Side-chain changes in a nanobody against an L7Ae-family protein

The target is a ribosomal protein L7Ae/L30e/S12e/Gadd45 domain-containing protein from an Acidobacteriota bacterium.

Target sequence: MTKDQAVASPETLFGFAVRARILLVGRDNIARARGRLHFVLVTEDLSANSRDEILEDFRHYPVVACYTSAELEKLLGVRNTKVVGFRKSTLAQSIYLALKEHRIHSPA

Starting nanobody, numbered sequentially along the chain: EVQLVESGGGLVQPGGSLRLSCAASGFTYSDILSSWVRQAPGKGLEWVSYIDVDGDTTNYADSVKGRFTISRDNSKNTLYLQMNSLRAEDTASYYCARLVLGDKVVLVWGQGTLVTVSS

The predicted pose of the binder on its target:
């Protein structure tokens, strides 16, 4: 049966994110964004110490914890990456809505 | 409830042009983005082009840059793909795909329109 609509899967949303070039990969690039991100994603396989550092550094953004680094490579084509920022856009907002149950931090 | 209908496909010689249209109807959703994807016979889906909701940001696959132009007419709720300098490797079924925001984010796509580029 051919479907003509479906709830968008993470694979679909992230494929669009790559094509729309809204991704900032890694802690240094995210720091340089100067508040222009909609949210930050960290991987589940990030160490507790590293996660605490990232939450402090980027406490002014919402932060979600989802996927392993290996899963991110499959979804986004990024290697050895545990932190990704999403530039403000309607697409970033829709990805955030899909992932907000995995949110571990909301800005004050 | 949202329907997309692609049109404008057909048989064309190499070097020719076609303009694809994608009309949308049945709305309670806010648009997020629109795109064209294609599937050549026996192959997987290939992303072709992207346009944001305002039409300000566009992007293209390397294989079509300089030859294809995506555009939208929000007054007609229609997405377009102008295809120039067509090549045999452009032969595919072309689908428009839109992300829309309702209660959830939904991907909507049409049944496709066939483009055949052959001598």
């Amino acid at each position: 049966m051919t479907k003509d609509q479906a709830v968008a899967s993470p694979e679909t949303l992230f494929g669009f994110a790559v094509r729309a070039r809204i991704l900032l990969v890694g802690r240094d690039n995210i720091a340089r964004a100067r508040g222009r991100l909609h949210f930050v994603l960290v991987t589940e396989d990030l160490s507790a110490n590293s996660r605490d550092e990232i939450l402090e550094d980027f406490r002014h953004y919402p932060v979600v914890a989802c996927y392993t680094s290996a899963e991110l490579e499959k979804l986004l084509g990024v290697r050895n990456t545990k932190v990704v920022g999403f530039r403000k856009s309607t697409l970033a907002q829709s990805i955030y809505l899909a992932l907000k149950e995995h949110r571990i931090h909301s800005p004050a | 409830e949202v329907q997309l209908v692609e049109s404008g496909g057909g048989l064309v010689q190499p070097g020719g042009s076609l303009r694809l249209s994608c009309a949308a109807s049945g709305f309670t959703y806010s648009d997020i983005l629109s795109s064209w994807v294609r599937q050549a016979p026996g192959k997987g889906l290939e992303w072709v082009s992207y346009i944001d909701v305002d039409g300000d940001t566009t992007n293209y696959a390397d294989s079509v840059k300089g030859r294809f132009t995506i555009s939208r007419d929000n007054s007609k709720n229609t997405l377009y793909l102008q295809m120039n300098s067509l090549r045999a490797e452009d032969t595919a079924s072309y689908y428009c795909a839109r992300l829309v925001l309702g209660d959830k984010v939904v991907l909507v796509w049409g049944q496709g329109t066939l483009v055949t580029v052959s001598s």

All structures and binding outcomes here come from computed predictions, not from measurements.

The first trial makes the change L107F in CDR3, and the variant is predicted to bind more weakly. In the starting design, L107 forms a backbone hydrogen bond with target A6 and rests against target F16. With phenylalanine the complex cannot be modelled reliably, which suggests that the ring is a poorer fit. The starting design remains the template.

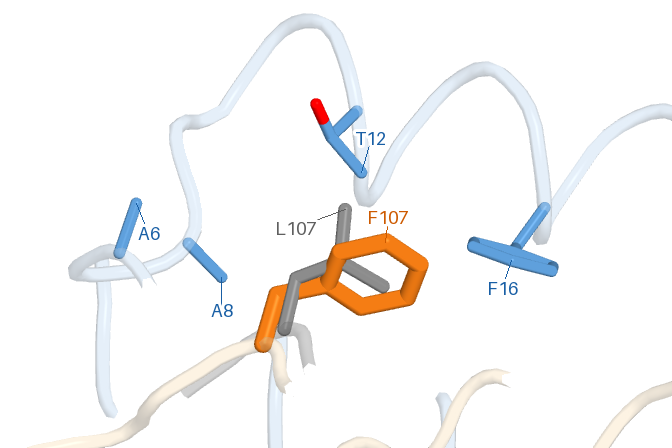
L107F near target A6, A8, T12 and F16, with the old side chain gray, the new one orange and target residues blue. Throughout, dashed lines are the polar contacts of just the one model drawn; the text counts only contacts that most of the models share.

The next trial combines S30R/I32V/D54E/V106L and is computed to be favorable. In CDR1, R30 just reaches target Q93, while V32 keeps the isoleucine's contacts with target T90 and S94, adds L91 and loses a backbone hydrogen bond to T90. In CDR3, residue 106 trades target Q5 for V7, a natural nonpolar partner for leucine. E54 in CDR2, like the aspartate before it, makes no lasting contact. No single change can be credited, and all four enter the template.

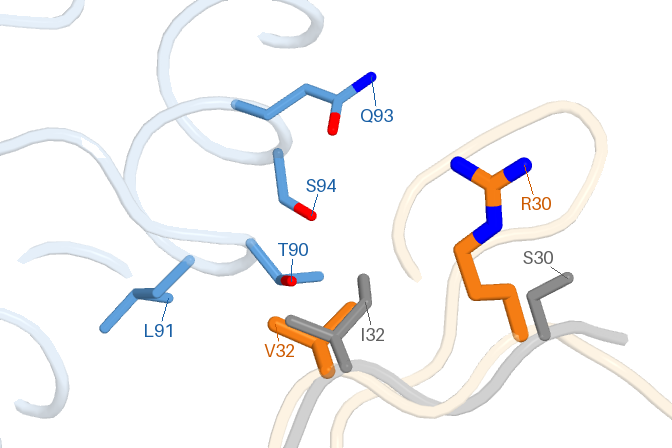
I32V and S30R with target T90, L91, Q93 and S94.

G55S, in CDR2, is computed to be unfavorable. Neither residue engages the target. Elsewhere, binder W47, Y50 and E54 gain contacts and L33 loses target L91, so the contacts do not readily explain the result. The loop may need a backbone shape that glycine adopts more easily, and G55 stays.

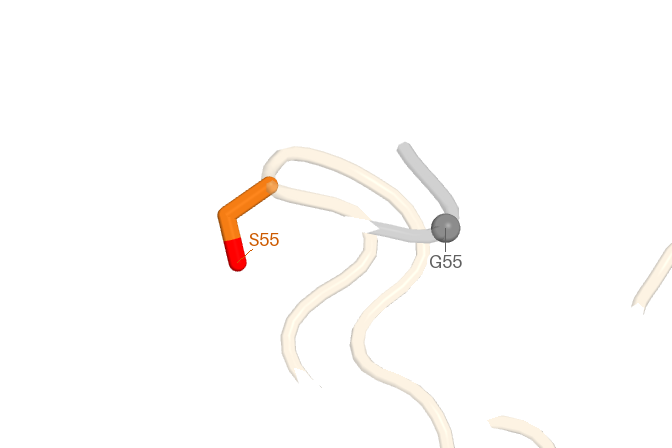
G55S, with the old binder laid onto the new pose and no target residue close enough to draw.

With V32L, the nanobody is predicted to bind far more weakly. The template's valine sits against T90, L91 and S94 on a target helix, whereas the leucine variant has no dependable placement. Since both valine and isoleucine are accommodated, the site may prefer a side chain that branches close to the backbone.

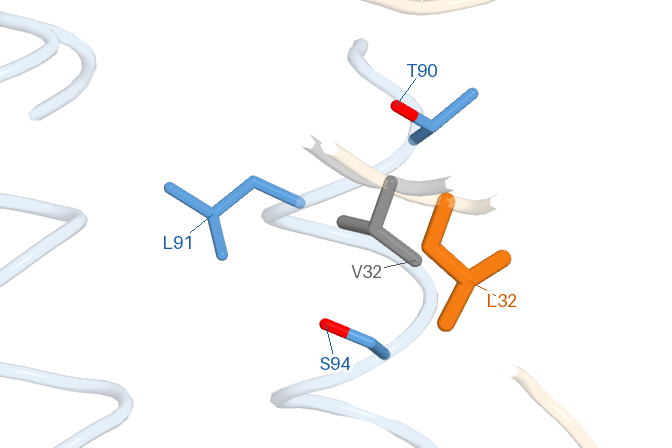
V32L beside target T90, L91 and S94.

N59Y leaves predicted binding about the same. This CDR2 asparagine hydrogen-bonds to target R21 and to the backbone of R19; tyrosine gives up those bonds and lies against R19 instead. Binder W47 and Y50 gain contact with target F16, while L33 and V105 each lose a contact. Gains and losses appear to cancel, and the template keeps N59.

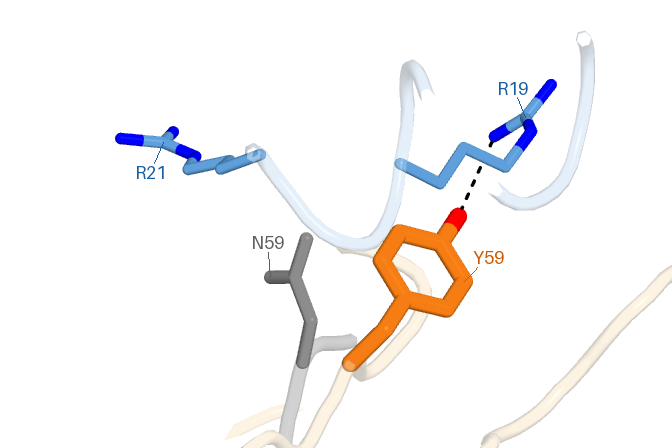
N59Y with target R19 and R21.

L107R is computed to be strongly unfavorable. Leucine's backbone bond to target A6 and its contact with F16 give way to a complex that cannot be modelled with confidence. A long, charged side chain is probably hard to accommodate in this nonpolar spot.

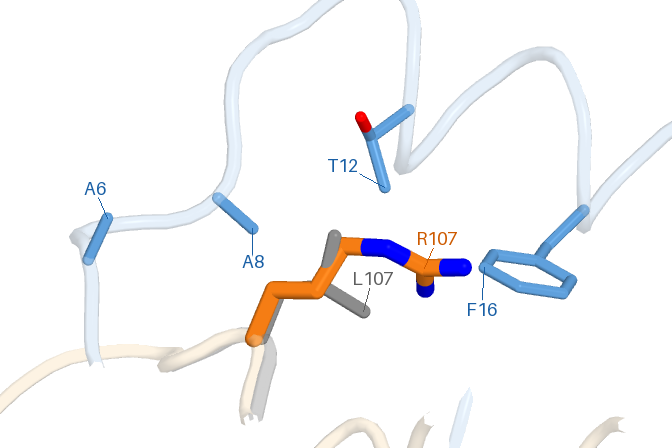
L107R among target A6, A8, T12 and F16.

The trial of S35G/L99D/L101W/L107G yields a variant predicted to bind far more weakly. In the template, S35 of CDR1 grazes target F16, and the CDR3 leucines cover hydrophobic target residues: L99 meets L13 and F16, L101 meets L97, and L107 meets F16. No reliable arrangement emerges for the variant. Stripping nonpolar cover from F16 while adding a charge is a plausible cause, but the changes cannot be judged separately.

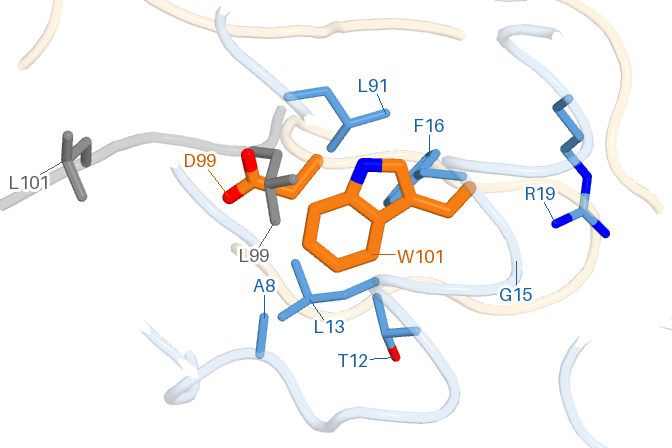
L99D and L101W, with the variant laid onto the earlier design's pose near target L13, F16, R19 and L91.

L107F returns, now on the current template, and is computed to be unfavorable. This time the contacts can be read: phenylalanine keeps the backbone bond to target A6 and the contact with F16, and also touches A8 and T12. Touching more residues need not mean fitting better, and the rigid ring may crowd a space suited to leucine.

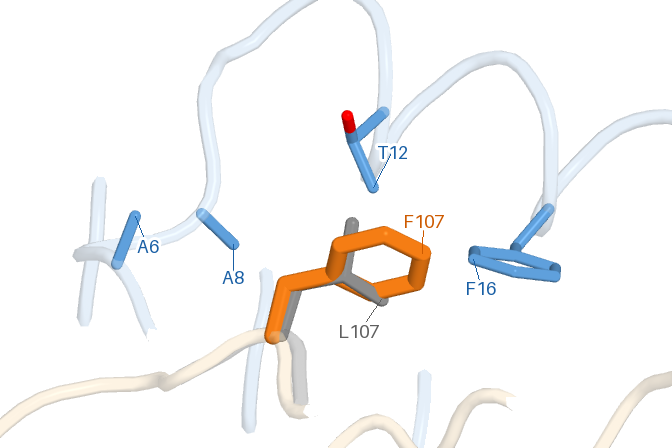
L107F against target A6, A8, T12 and F16.

For L107D, much weaker binding is predicted. Where leucine pairs with target A6 and leans on F16, aspartate leaves the binder's position uncertain. Burying a carboxylate is costly, and with both charges faring badly, the site appears to need a hydrocarbon side chain.

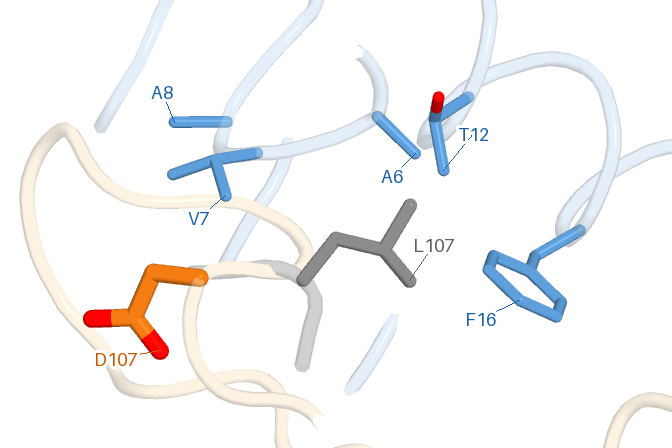
L107D near target A6, V7, A8, T12 and F16.

Together, L33A/N59L/L99V/L107F are computed to be unfavorable. The shorter A33 in CDR1 retains target F16 but loses L91. L59 exchanges asparagine's hydrogen bonds for contact with target A20 and R21, V99 still reaches L13 and F16, and F107 again adds A8 and T12. L107F is unfavorable by itself, so this trial says little about the other three.

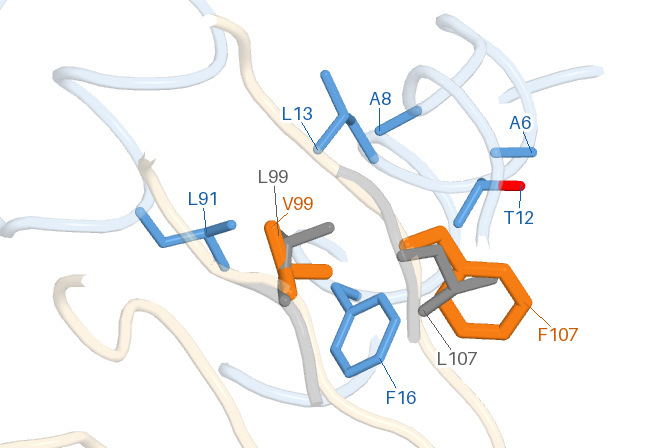
L107F and L99V with target A6, A8, T12, L13, F16 and L91.

The D52F variant, changed in CDR2, is predicted to bind more tightly. Aspartate has no persistent partner, whereas phenylalanine settles against target R19, A20 and L91. Binder W47 shifts from target R19 to F16, and Y50 gains both, although V32 loses S94 and L33 loses L91. The ring probably helps by covering a largely nonpolar patch that a carboxylate cannot use. F52 joins the template.

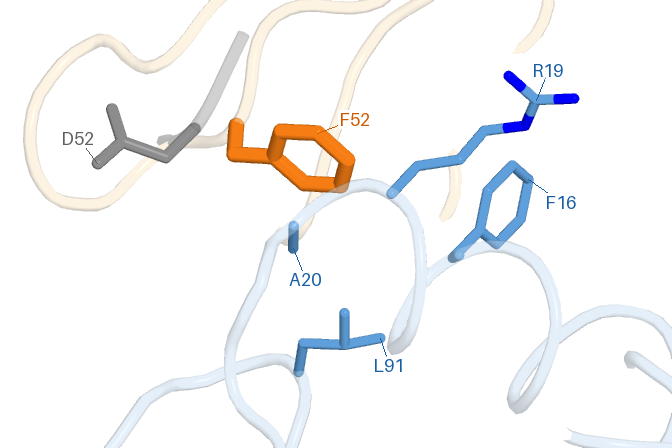
D52F with target F16, R19, A20 and L91.

D103P, in CDR3, is computed to be unfavorable. Both residues only brush target L97, so the contacts offer no explanation. Proline may restrict the loop's shape, or the aspartate may serve the loop itself.

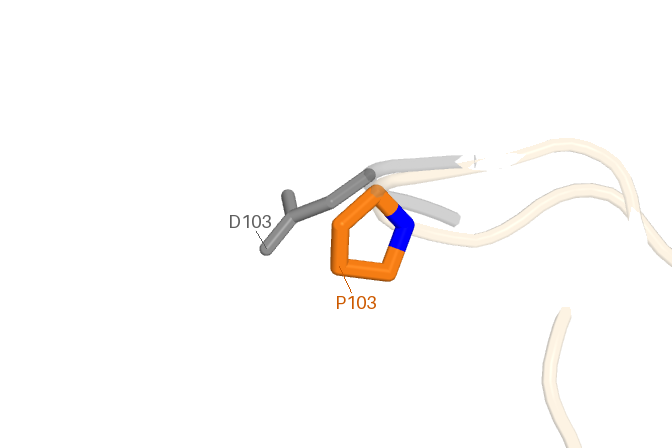
D103P, with no target residue close enough to draw.

A large loss in binding is predicted for L107P. The template's leucine hydrogen-bonds through its backbone to A6 on a target strand, and the proline variant cannot be placed reliably. Proline lacks an amide hydrogen and suits strands poorly, so it probably disrupts this pairing.

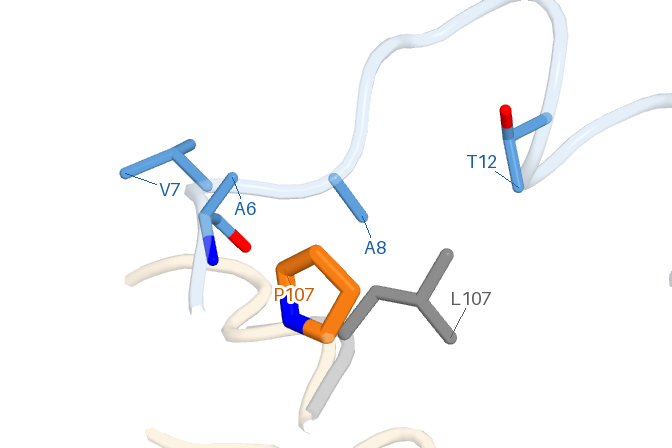
L107P, with the variant laid onto the earlier design's pose beside target A6, V7, A8 and T12.

V32S/Y50W/E54Q/L107R is computed to be strongly unfavorable. In the template, V32 touches target T90 and L91, Y50 in CDR2 lies against F16 and hydrogen-bonds to R19, and L107 pairs with A6. E54 by now touches target S89 and hydrogen-bonds to the side chain and backbone of T90. The variant gives no trustworthy model of the complex. L107R alone was strongly unfavorable on an earlier template and could account for the result.

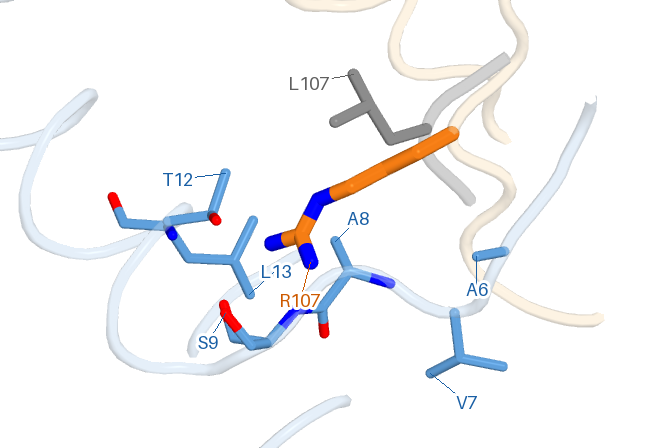
L107R, with the variant laid onto the earlier design's pose near target A6, V7, A8, S9, T12 and L13.

With D103W, the binder is predicted to bind more weakly. Tryptophan reaches target V7 in place of aspartate's marginal contact with L97. Binder Y50 gains hydrogen bonds to the backbone of target R19 and A20, while F52 loses R19. These exchanges give no clear cause, but two unlike replacements faring worse suggest that aspartate suits this loop. D103 stays.

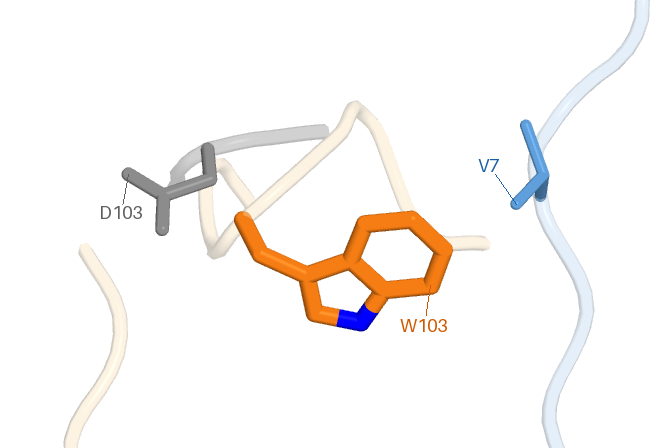
D103W beside target V7.

T57S, in CDR2, is computed to be favorable. Neither threonine nor serine makes steady contact with the target, but nearby binder N59 gains a hydrogen bond to target R19. The benefit may be indirect, with the loss of a methyl group letting neighboring side chains adjust. S57 is kept.

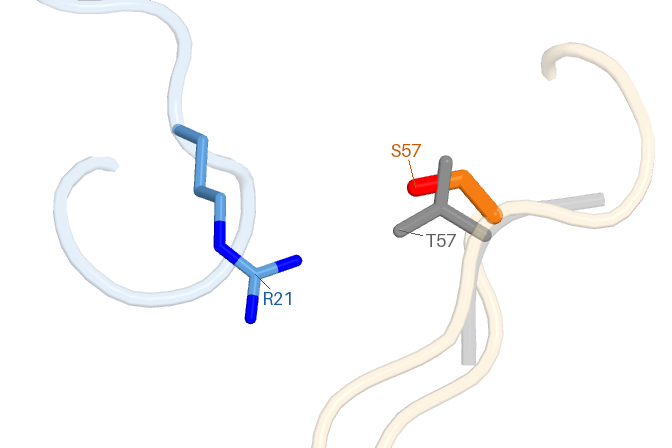
T57S near target R21.

The best design overall carries S30R/I32V/D52F/D54E/T57S/V106L. Its interface is modelled with confidence, and it is predicted to bind far more tightly than the starting nanobody.

Final sequence: EVQLVESGGGLVQPGGSLRLSCAASGFTYRDVLSSWVRQAPGKGLEWVSYIFVEGDSTNYADSVKGRFTISRDNSKNTLYLQMNSLRAEDTASYYCARLVLGDKVLLVWGQGTLVTVSS

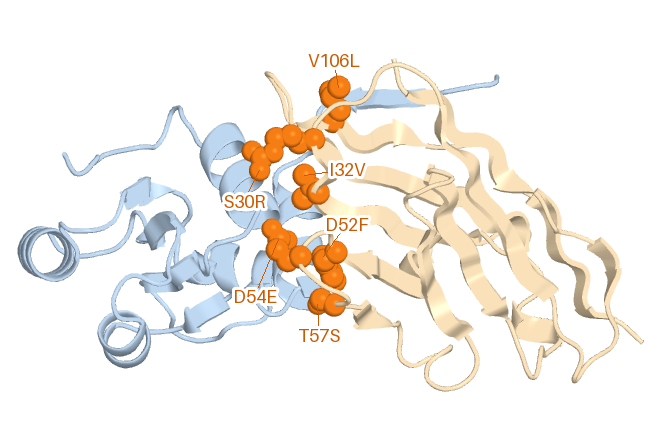
The whole final complex, with the target pale blue, the binder pale orange and side chains that differ from the start as orange spheres.

Against this target, the predictions favor a binder whose V105, L107 and framework W109 pair through their backbones with target A8, A6 and D4. Position 107 does best with leucine, while phenylalanine, either charge and proline are all computed to be unfavorable. Target F16 is covered by nonpolar and aromatic side chains from binder L33, W47, Y50, L99 and L107. An aromatic ring at binder position 52 suits the patch by target R19 and A20, and a compact valine at 32, rather than leucine, suits T90 and L91.

Polar contacts border this core, with binder N59 bonding to target R19, E54 to T90 and R30 to Q93, although tyrosine does about as well at 59 and the other two are never changed alone. The predictions also favor glycine at 55, serine at 57 and aspartate at 103, even though these binder residues make little or no contact with the target.